# Fitting a helical minibinder to a Mu transposase domain protein

The site on this target, a Mu transposase domain-containing protein from Bacillaceae, mixes two kinds of chemistry. Leucines and aromatic rings lie among glutamates, lysines and arginines, so a binder has to cover greasy surface without stranding the neighbouring charges away from water. Our candidate is a helical minibinder of 73 residues. Nothing here is measured: the structures are predicted, and each effect on binding is a model's judgement of the interface.

Target sequence: MGERFLQEKQQLLPIIGTHPCARKVRASVNSLSLVNFETNAYSVPTRYAGRKDAQINAYVNHIEINIDGNCVAKHERSYEKLQEIFEVDHYLDELERKPRSIQHARPVRRANLPPSYQEFYKRSLSKYGHGKEFIKLLKLHREFTMETVERAVASCVKEQLYTADSVRHYLYLMTQPEATKPAPIKYEMEQSVTVKAPTFSPYDQLLQKGRYIH

Starting binder: SSEIRALLRGARAALRESRDGAIRRVLIVMIRQLEQYDRRERAGKRLSPRERRAQRRVNDIVKLFVAFLANLN

Predicted starting complex, target first:
């Protein structure tokens, strides 16, 4: 009796330490680019809308959505009911690739867009021939407060810098410890993007760069 | 809150004017997200500090996107 118990215990330890705890479920992507899992809906990039071959890998604190063997989205897993969990980047990325798509809505003139943002858009459009930099600027508001981003944009405009990468550099300088106060620097981060891949921590929601601050 | 309802009014107005499918998808998502925030608030649910920050960030993006659409030629 005791001998068998010890042997079973020894045999199980290596397996327990390496076993993934993912539940796998097949799902379809609806016309709003959502997949359903346990009464909740989770977004994927809009190019996958209408696909019927999504696979959800559900872990304790997050889910991964795979299409054609590639992970196309990661979300914090919700145990609430009837929630729709959107990653705004899934929808803004389509606009970034289709700048002409933004020409048709005019609900209110001067509807609270800060003057520095208006100048940023105007000058970036004039200089680069597209509106992509403003869409990229919107995406920075997932990581930083509006007050902080607005100050960074104002600084960029003052230095005649009209790219979202320049704004991001100012944001990092503004949030650095005192010892990193910069010498005056004119950054223009052309097409170079060194943003880390989206990260997802099952335990610490504050570390998910794609959904919230930092 | 009055901010969420104001953002909903702006986003819904922008949706009525929009003909582009990609813009409409963004606005529909924003409206549904704001409607969830409004329901949660009216249900009296308390938000953790992380949830409050996430909601603030979405509110700011909606505000700026709608204002941006209003400023296009």
């Amino acid at each position: 009796m005791g001998e068998r118990f010890l042997q079973e215990k020894q045999q199980l330890l290596p397996i327990i330490g390496t076993h993934p705890c993912a539940r796998k479920v097949r799902a379809s992507v609806n016309s709003l680019s959502l997949v359903n899992f346990e009464t909740n809906a989770y977004s994927v990039p809009t190019r996958y809308a209408g696909r019927k071959d999504a696979q959800i890998n559900a872990y304790v604190n997050h889910i991964e959505i795979n299409i054609d063997g590639n992970c196309v989205a990661k979300h914090e897993r919700s145990y609430e009911k009837l929630q729709e969990i959107f990653e705004v980047d899934h929808y803004l990325d389509e606009l970034e690739r289709k700048p002409r798509s933004i020409q048709h809505a005019r609900p209110v003139r001067r509807a609270n867009l800060p003057p520095s943002y208006q100048e940023f858009y105007k000058r970036s459009l004039s200089k680069y021939g597209h509106g992509k930099e403003f869409i990229k600027l919107l995406k920075l508001h997932r990581e930083f407060t509006m007050e902080t981003v607005e100050r960074a944009v104002a600084s960029c405009v003052k230095e005649q810098l009209y790219t979202a990468d320049s704004v991001r550099h100012y944001l990092y300088l503004m949030t650095q410890p005192e010892a990193t106060k910069p010498a005056p620097i004119k950054y223009e981060m052309e097409q170079s993007v060194t943003v880390k891949a989206p990260t997802f921590s099952p335990y610490d929601q504050l570390l998910q760069k794609g959904r919230y601050i930092h | 809150s009055s901010e969420i309802r104001a953002l909903l009014r702006g986003a819904r107005a922008a949706l009525r004017e929009s003909r582009d499918g990609a813009i409409r998808r963004v606005l529909i998502v924003m409206i549904r997200q704001l409607e969830q925030y409004d329901r949660r608030e009216r249900a009296g649910k308390r938000l953790s500090p992380r949830e409050r920050r996430a909601q603030r960030r979405v509110n700011d993006i909606v505000k700026l996107f709608v204002a941006f659409l209003a400023n296009l030629n």

The binder's second helix runs across target Phe86, Tyr91 and Leu95 and reaches the strand carrying Gln83 and Glu84. Its third helix lies against target Leu113, Tyr117, Tyr121, Leu138 and His141. Each mutant is made from the incumbent, the best design so far, and is compared with it.

## 1. A67G

Predicted affinity is higher with A67G, in the binder's third helix. Ala67 rests against target loop residues Ala111 and Leu113, whereas glycine only grazes that loop. Elsewhere, binder Ala14 gains target Val108, and binder Ile23 leaves target Ser101 and Ile102. Glycine usually costs helix stability, so removing the methyl may pay by letting the binder settle differently. This mutant becomes the incumbent.

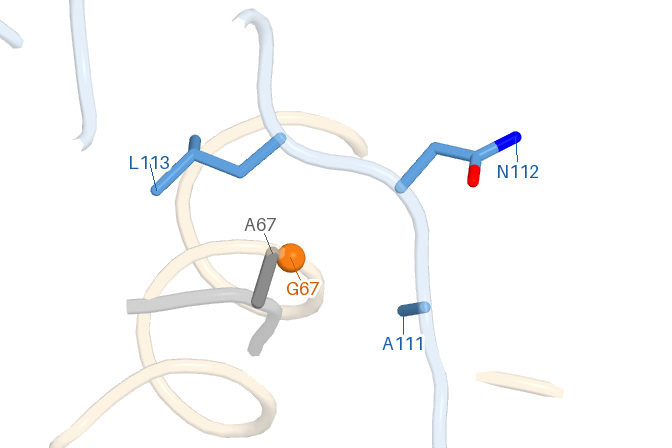
A67G beside target Ala111, Asn112 and Leu113, with the old side chain in gray, the new residue in orange and target residues in blue. The close-ups each come from a single predicted structure, whose polar contacts are dashed; the text follows the consensus of the predictions, so the two can differ.

## 2. Q36R

The Q36R mutant is predicted to bind worse. Gln36, on the binder's second helix, lies against target Glu84 and hydrogen bonds to its backbone. Arginine might seem a natural partner for a glutamate, but it merely brushes the strand, forms no salt bridge, and the pose shifts. The lost backbone bond is a likely cost, and Gln36 stays.

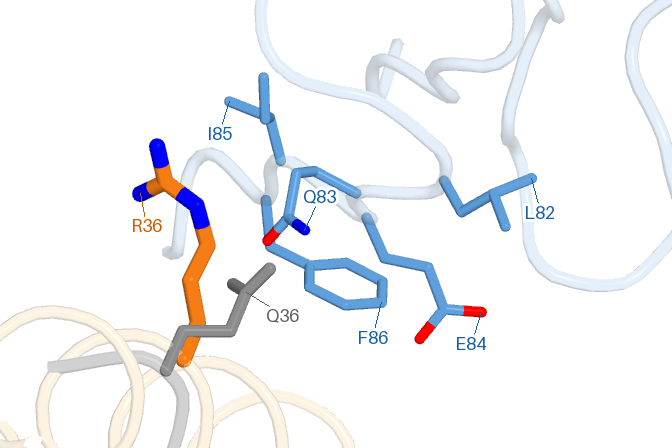
Q36R beside the target stretch from Leu82 to Phe86.

## 3. V29S and L64A

Together, V29S and L64A are predicted to impair binding severely, and both are dropped. On the second helix, Ser29 keeps valine's contacts with target Phe86 and Tyr91, though it offers those rings a polar hydroxyl. On the third, Leu64 reaches target Pro114, Tyr117, Leu138, His141 and Met146, of which alanine retains only Tyr117. Lost hydrophobic burial is plausible at either position, and the pair does not separate them.

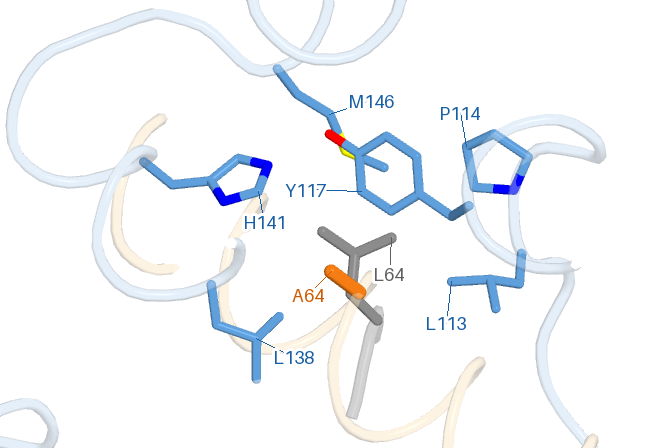
L64A among target Leu113, Pro114, Tyr117, Leu138, His141 and Met146.

## 4. I61F

I61F makes the design less likely to bind, by the model. Ile61, on the third helix, sits against target His141; phenylalanine instead reaches target Val88, Leu92 and Leu138. Those look like good partners for a ring, but perhaps they do not repay the loss of His141 or the accommodation of extra bulk. The incumbent keeps isoleucine.

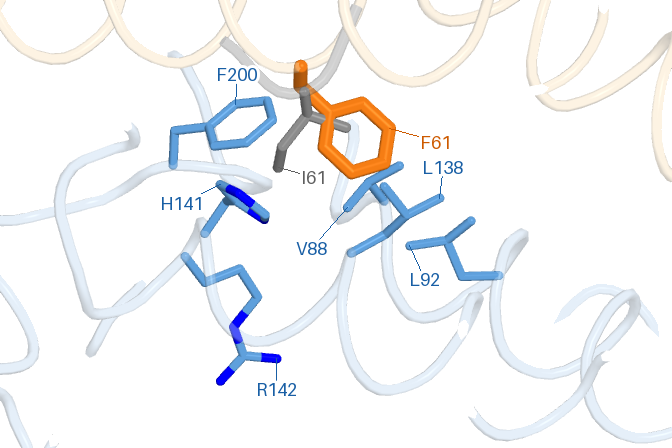
I61F with target Val88, Leu92, Leu138, His141, Arg142 and Phe200.

## 5. R25E

Reversing a charge with R25E lowers predicted affinity. Arg25, on the second helix, forms a salt bridge with target Glu94 while sitting close to the positive target Lys98. Glutamate removes that like-charge pairing but gives up the bridge, and lies against target Tyr91. Binder Ala22 also loses Glu94. The bridge appears to be worth the nearby repulsion, and Arg25 remains.

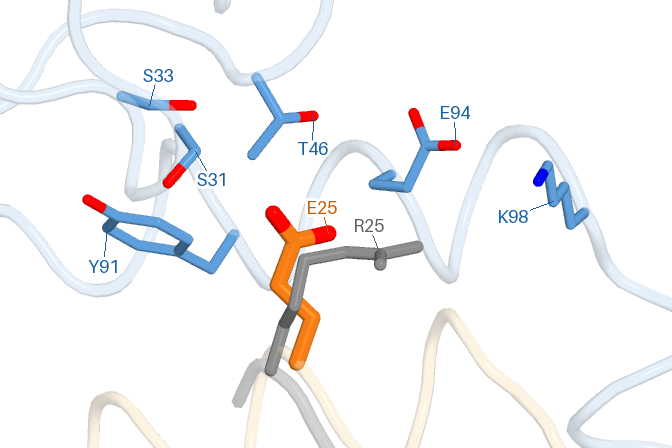
R25E with target residues including Tyr91, Glu94 and Lys98.

## 6. F65R

With F65R, the design is predicted to bind far worse. Phe65, on the third helix, nestles against target Leu95 and Leu138. The model cannot place the mutant reliably, so there are no new contacts to interpret. Presumably a charged group is costly between leucines, which offer nothing to replace its water. The change is discarded.

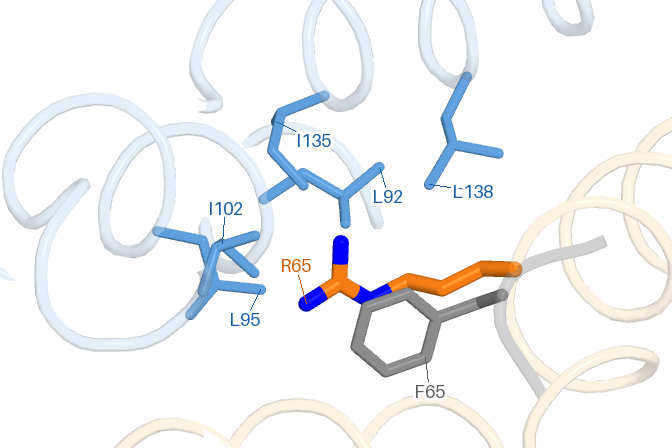
F65R laid onto the earlier design's pose, with target Leu92, Leu95, Ile102, Ile135 and Leu138.

## 7. R32K and R50L

Predicted affinity is about the same with R32K and R50L. On the second helix, lysine does what arginine does, bridging to target Glu84 and lying along target Leu32 and Phe86. On the third, Leu50 gives up arginine's salt bridge to target Glu76 and finds no lasting partner. That bridge looks dispensable, unless the changes offset each other. The incumbent stands.

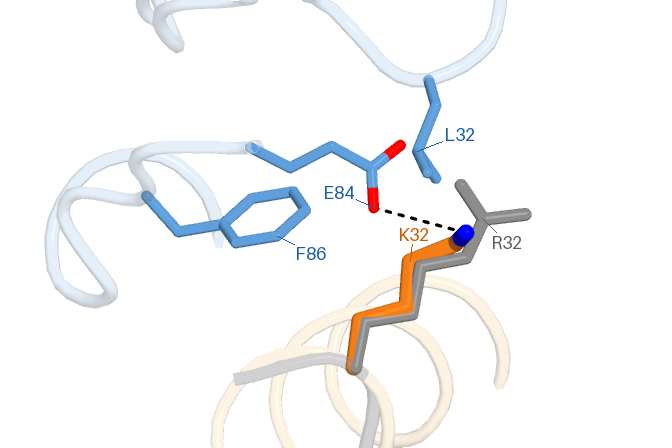
R32K beside target Leu32, Glu84 and Phe86.

## 8. L72Q

L72Q, in the binder's C-terminal tail, is predicted to improve binding. Leu72 contacts target Ala105 and Tyr121, while glutamine only skims target Arg106. Binder Ala14 and Glu17 also leave target Val108, and binder Arg19 is no longer near the like charge of Arg106. Less repulsion may help, as may a polar residue in the tail, but the contacts do not clearly explain the gain. Gln72 joins Gly67 in the incumbent.

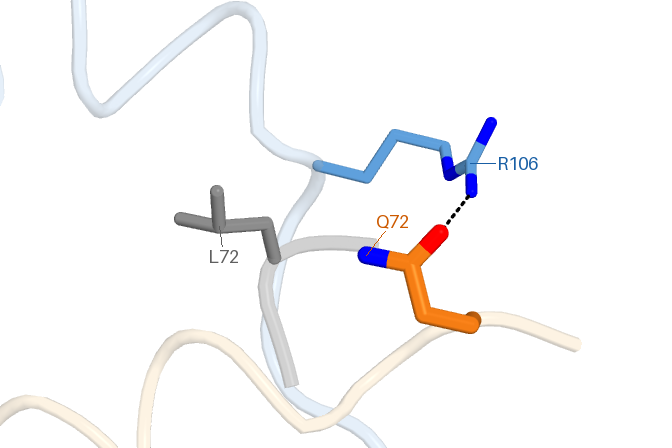
L72Q near target Arg106, with the old binder laid onto the new pose.

## 9. R32N

The model finds R32N less likely to bind. Binder Arg32 pairs its charge with target Glu84 and rests on target Leu32 and Phe86. Asparagine, short and neutral, keeps only Phe86, and binder Val29, Gln33 and Gln36 lose contacts along the same helix. Since lysine preserves the arginine's interactions, reach and positive charge seem to be what is missing. Arg32 is retained.

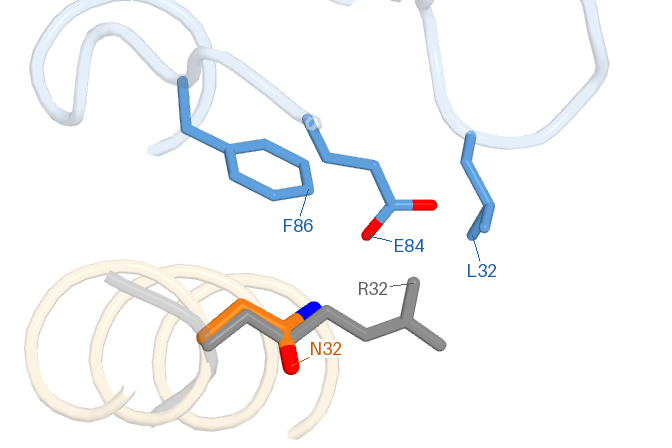
R32N with target Leu32, Glu84 and Phe86.

## 10. L64F and F65V

Combining L64F with F65V gives lower predicted affinity, so neither is kept. In effect, the ring moves back one position on the third helix. Phe64 holds all of leucine's partners and adds target Pro114, but Val65 loses target Leu95 and makes only glancing contact with Leu92 and Leu138. An underfilled space at position 65 could be responsible, as could crowding at 64.

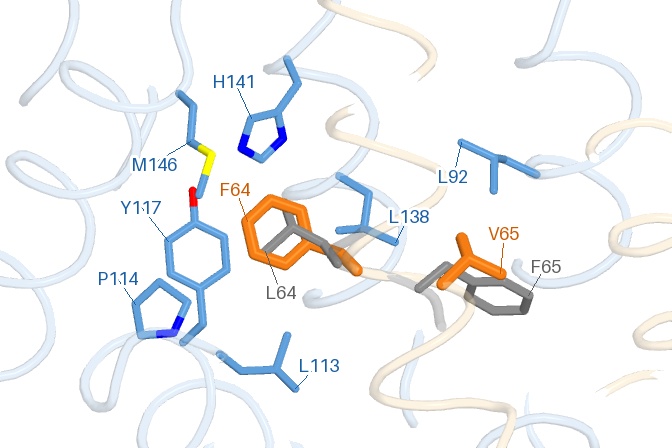
L64F and F65V among target Leu92, Leu113, Pro114, Tyr117, Leu138, His141 and Met146.

## 11. F65I

F65I is predicted to impair binding. Isoleucine still meets target Leu138 but no longer reaches target Leu95, and new contacts from binder Arg25 to target Ser31, Thr46 and Tyr91 do not make up the difference. Hydrophobicity alone seems insufficient at position 65, where the ring probably supplies the span between the leucines. Phe65 stays.

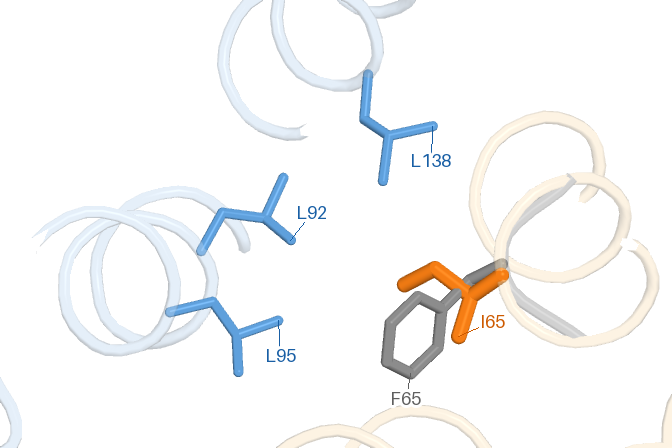
F65I beside target Leu92, Leu95 and Leu138.

## 12. R32Q

The R32Q mutant is predicted to bind worse and is set aside. Glutamine is longer than asparagine, yet it too retains target Phe86 while losing target Leu32 and the salt bridge to Glu84. Both neutral amides fall short while the lysine-containing mutant holds level, which suggests that this position favors a positive charge on a long stem.

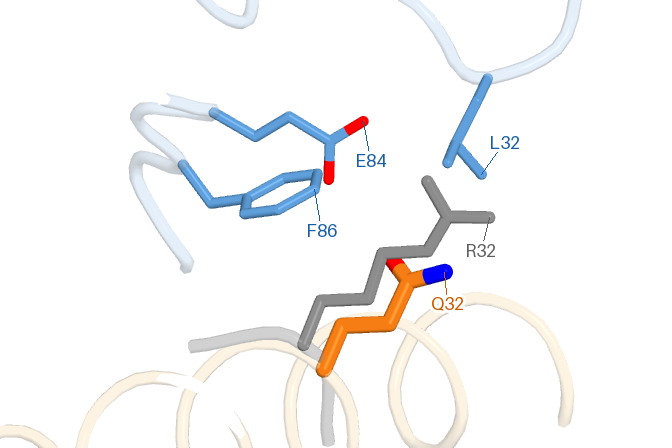
R32Q next to target Leu32, Glu84 and Phe86.

## 13. V26L and R53I

V26L and R53I together make the design more likely to bind, by the model. On the second helix, Leu26 keeps valine's contacts with target Tyr91 and Leu92 but drops Leu95. Position 53, on the third, has no persistent target contact as either arginine or isoleucine. Elsewhere, binder Ile23 gains target Ile102 and binder Arg57 gains target Thr145.

The larger leucine may seat the helix better, or Ile53 may act through the binder's own fold; neither can be credited alone. Both pass into the new incumbent.

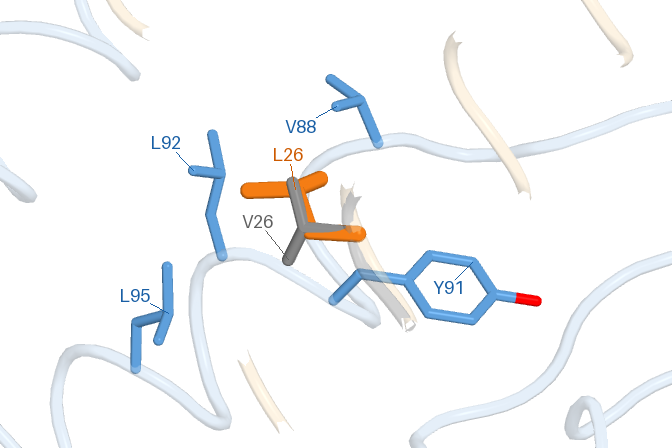
V26L with target Val88, Tyr91, Leu92 and Leu95.

## 14. V66L

Predicted affinity is much lower with V66L. Val66, on the third helix, does not consistently meet the target, and leucine comes only just within reach of target Ala111, while binder Ala14 regains target Val108. These contacts do not explain so large a loss. The longer side chain might disturb the binder's own packing, and valine is kept.

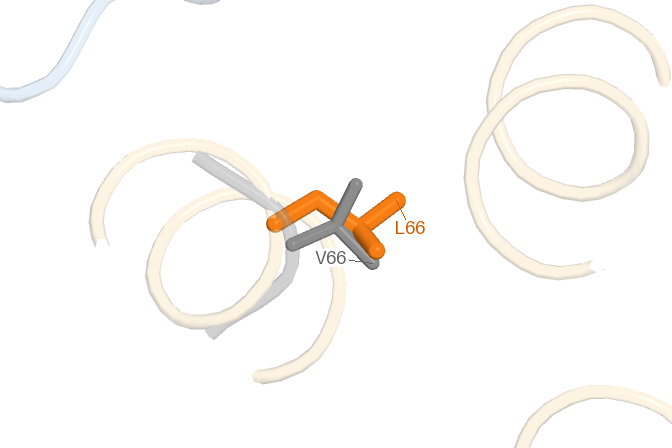
V66L, with no target residue close enough to be drawn.

## 15. M30F

M30F leaves predicted binding essentially unchanged. Met30, on the second helix, has no regular target partner, whereas phenylalanine reaches target Val88. Meanwhile binder Leu26 loses target Leu92, so the ring may simply trade one hydrophobic contact for another. The incumbent continues with methionine.

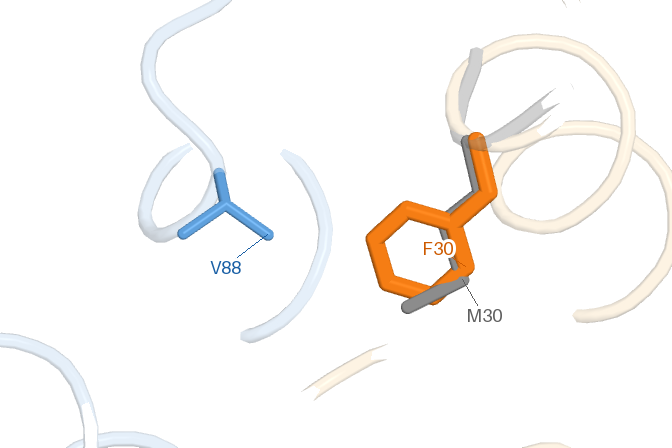
M30F beside target Val88.

## 16. L64Y

By the model, L64Y is far less likely to bind. Binder Leu64 sits among target Leu113, Tyr117, Leu138, His141 and Met146. Tyrosine adds target Pro114 and a hydrogen bond to target Glu150, but loses Leu138. The long, flat ring probably fits this hydrophobic pocket less well than a branched leucine, and the new bond does not rescue it. Leu64 remains.

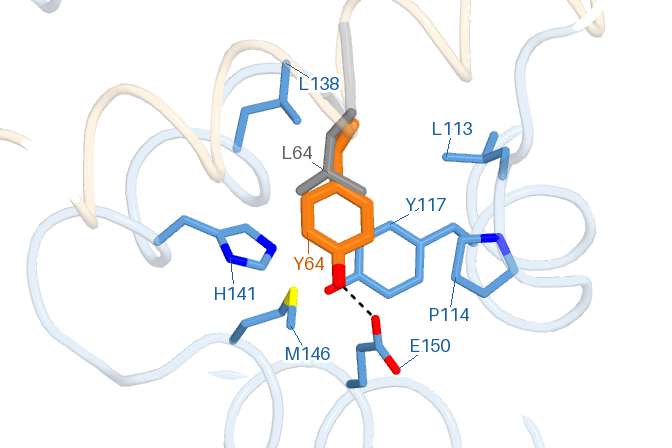
L64Y among target Leu113, Pro114, Tyr117, Leu138, His141, Met146 and Glu150.

## 17. F68Q

F68Q lowers predicted affinity. Phe68, at the end of the third helix, lies among target Ile102, Leu113, Tyr121 and Phe134. Glutamine stays in touch with all but Ile102, yet a polar amide is probably a poor substitute for a ring in such aliphatic and aromatic company. The change is not carried forward.

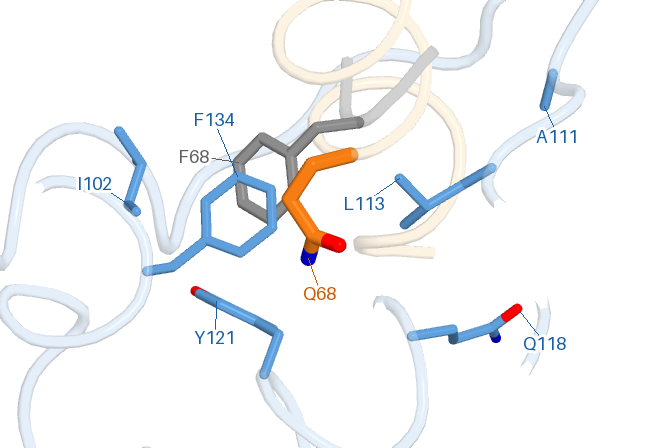
F68Q with target residues including Ile102, Leu113, Tyr121 and Phe134.

## 18. L26E and M30E

The pair L26E and M30E is predicted to impair binding greatly, and the incumbent is unchanged. Binder Leu26 lies against target Tyr91 and Leu92, while Met30, a turn along the helix, makes no sustained target contact. The mutant has no dependable modelled placement. Burying a carboxylate, repulsion between the glutamates or a disturbed fold could each contribute.

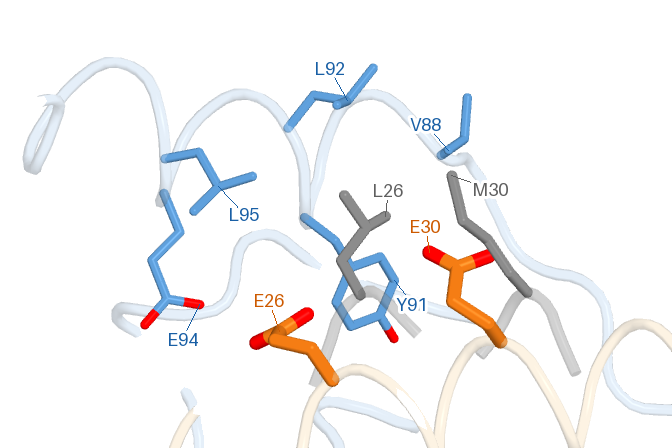
L26E and M30E laid onto the earlier design's pose, with target Val88, Tyr91, Leu92, Glu94 and Leu95.

## The final design and what the target wants

The best design is the mutant from trial 13, carrying V26L, R53I, A67G and L72Q. It is predicted to bind far better than the start, and its interface is modelled with confidence.

Final binder: SSEIRALLRGARAALRESRDGAIRRLLIVMIRQLEQYDRRERAGKRLSPRERIAQRRVNDIVKLFVGFLANQN

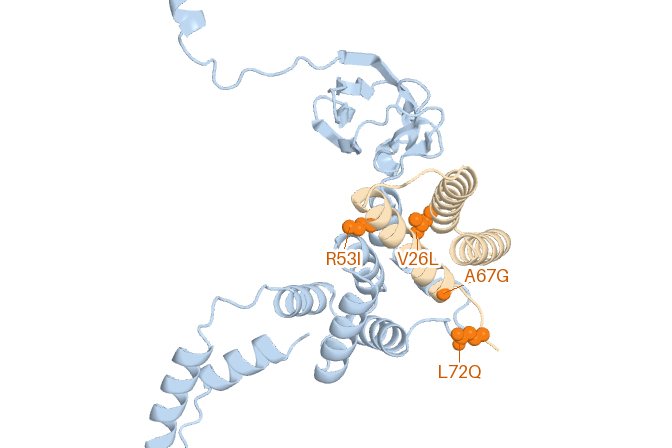
The whole final complex, with the target in pale blue, the binder in pale orange and the side chains that differ from the start as orange spheres.

The predictions favor a closely fitted hydrophobic face on the binder's third helix. Position 64 suits leucine, among target Tyr117, Leu138, His141 and Met146. Position 65 suits phenylalanine, spanning target Leu95 and Leu138, as does position 68, beside target Tyr121 and Phe134. At 61, isoleucine is preferred to phenylalanine. On the second helix, Leu26 and Val29 cover target Tyr91, although the case for nonpolar residues there rests on paired changes.

Around that core, the model favors specific polar partners: binder Arg25 for target Glu94, a long positive side chain at binder position 32 for target Glu84, and binder Gln36 for the backbone of that same glutamate. Near the binder's C-terminus it prefers light contact, with glycine at 67 and glutamine at 72.

The predictions argue against putting charged or polar groups into the hydrophobic face, shrinking Phe65, neutralizing position 32, or adding bulk at 61, 64 or 66. At this site, a side chain's fit appears to matter more than how many target residues it can reach.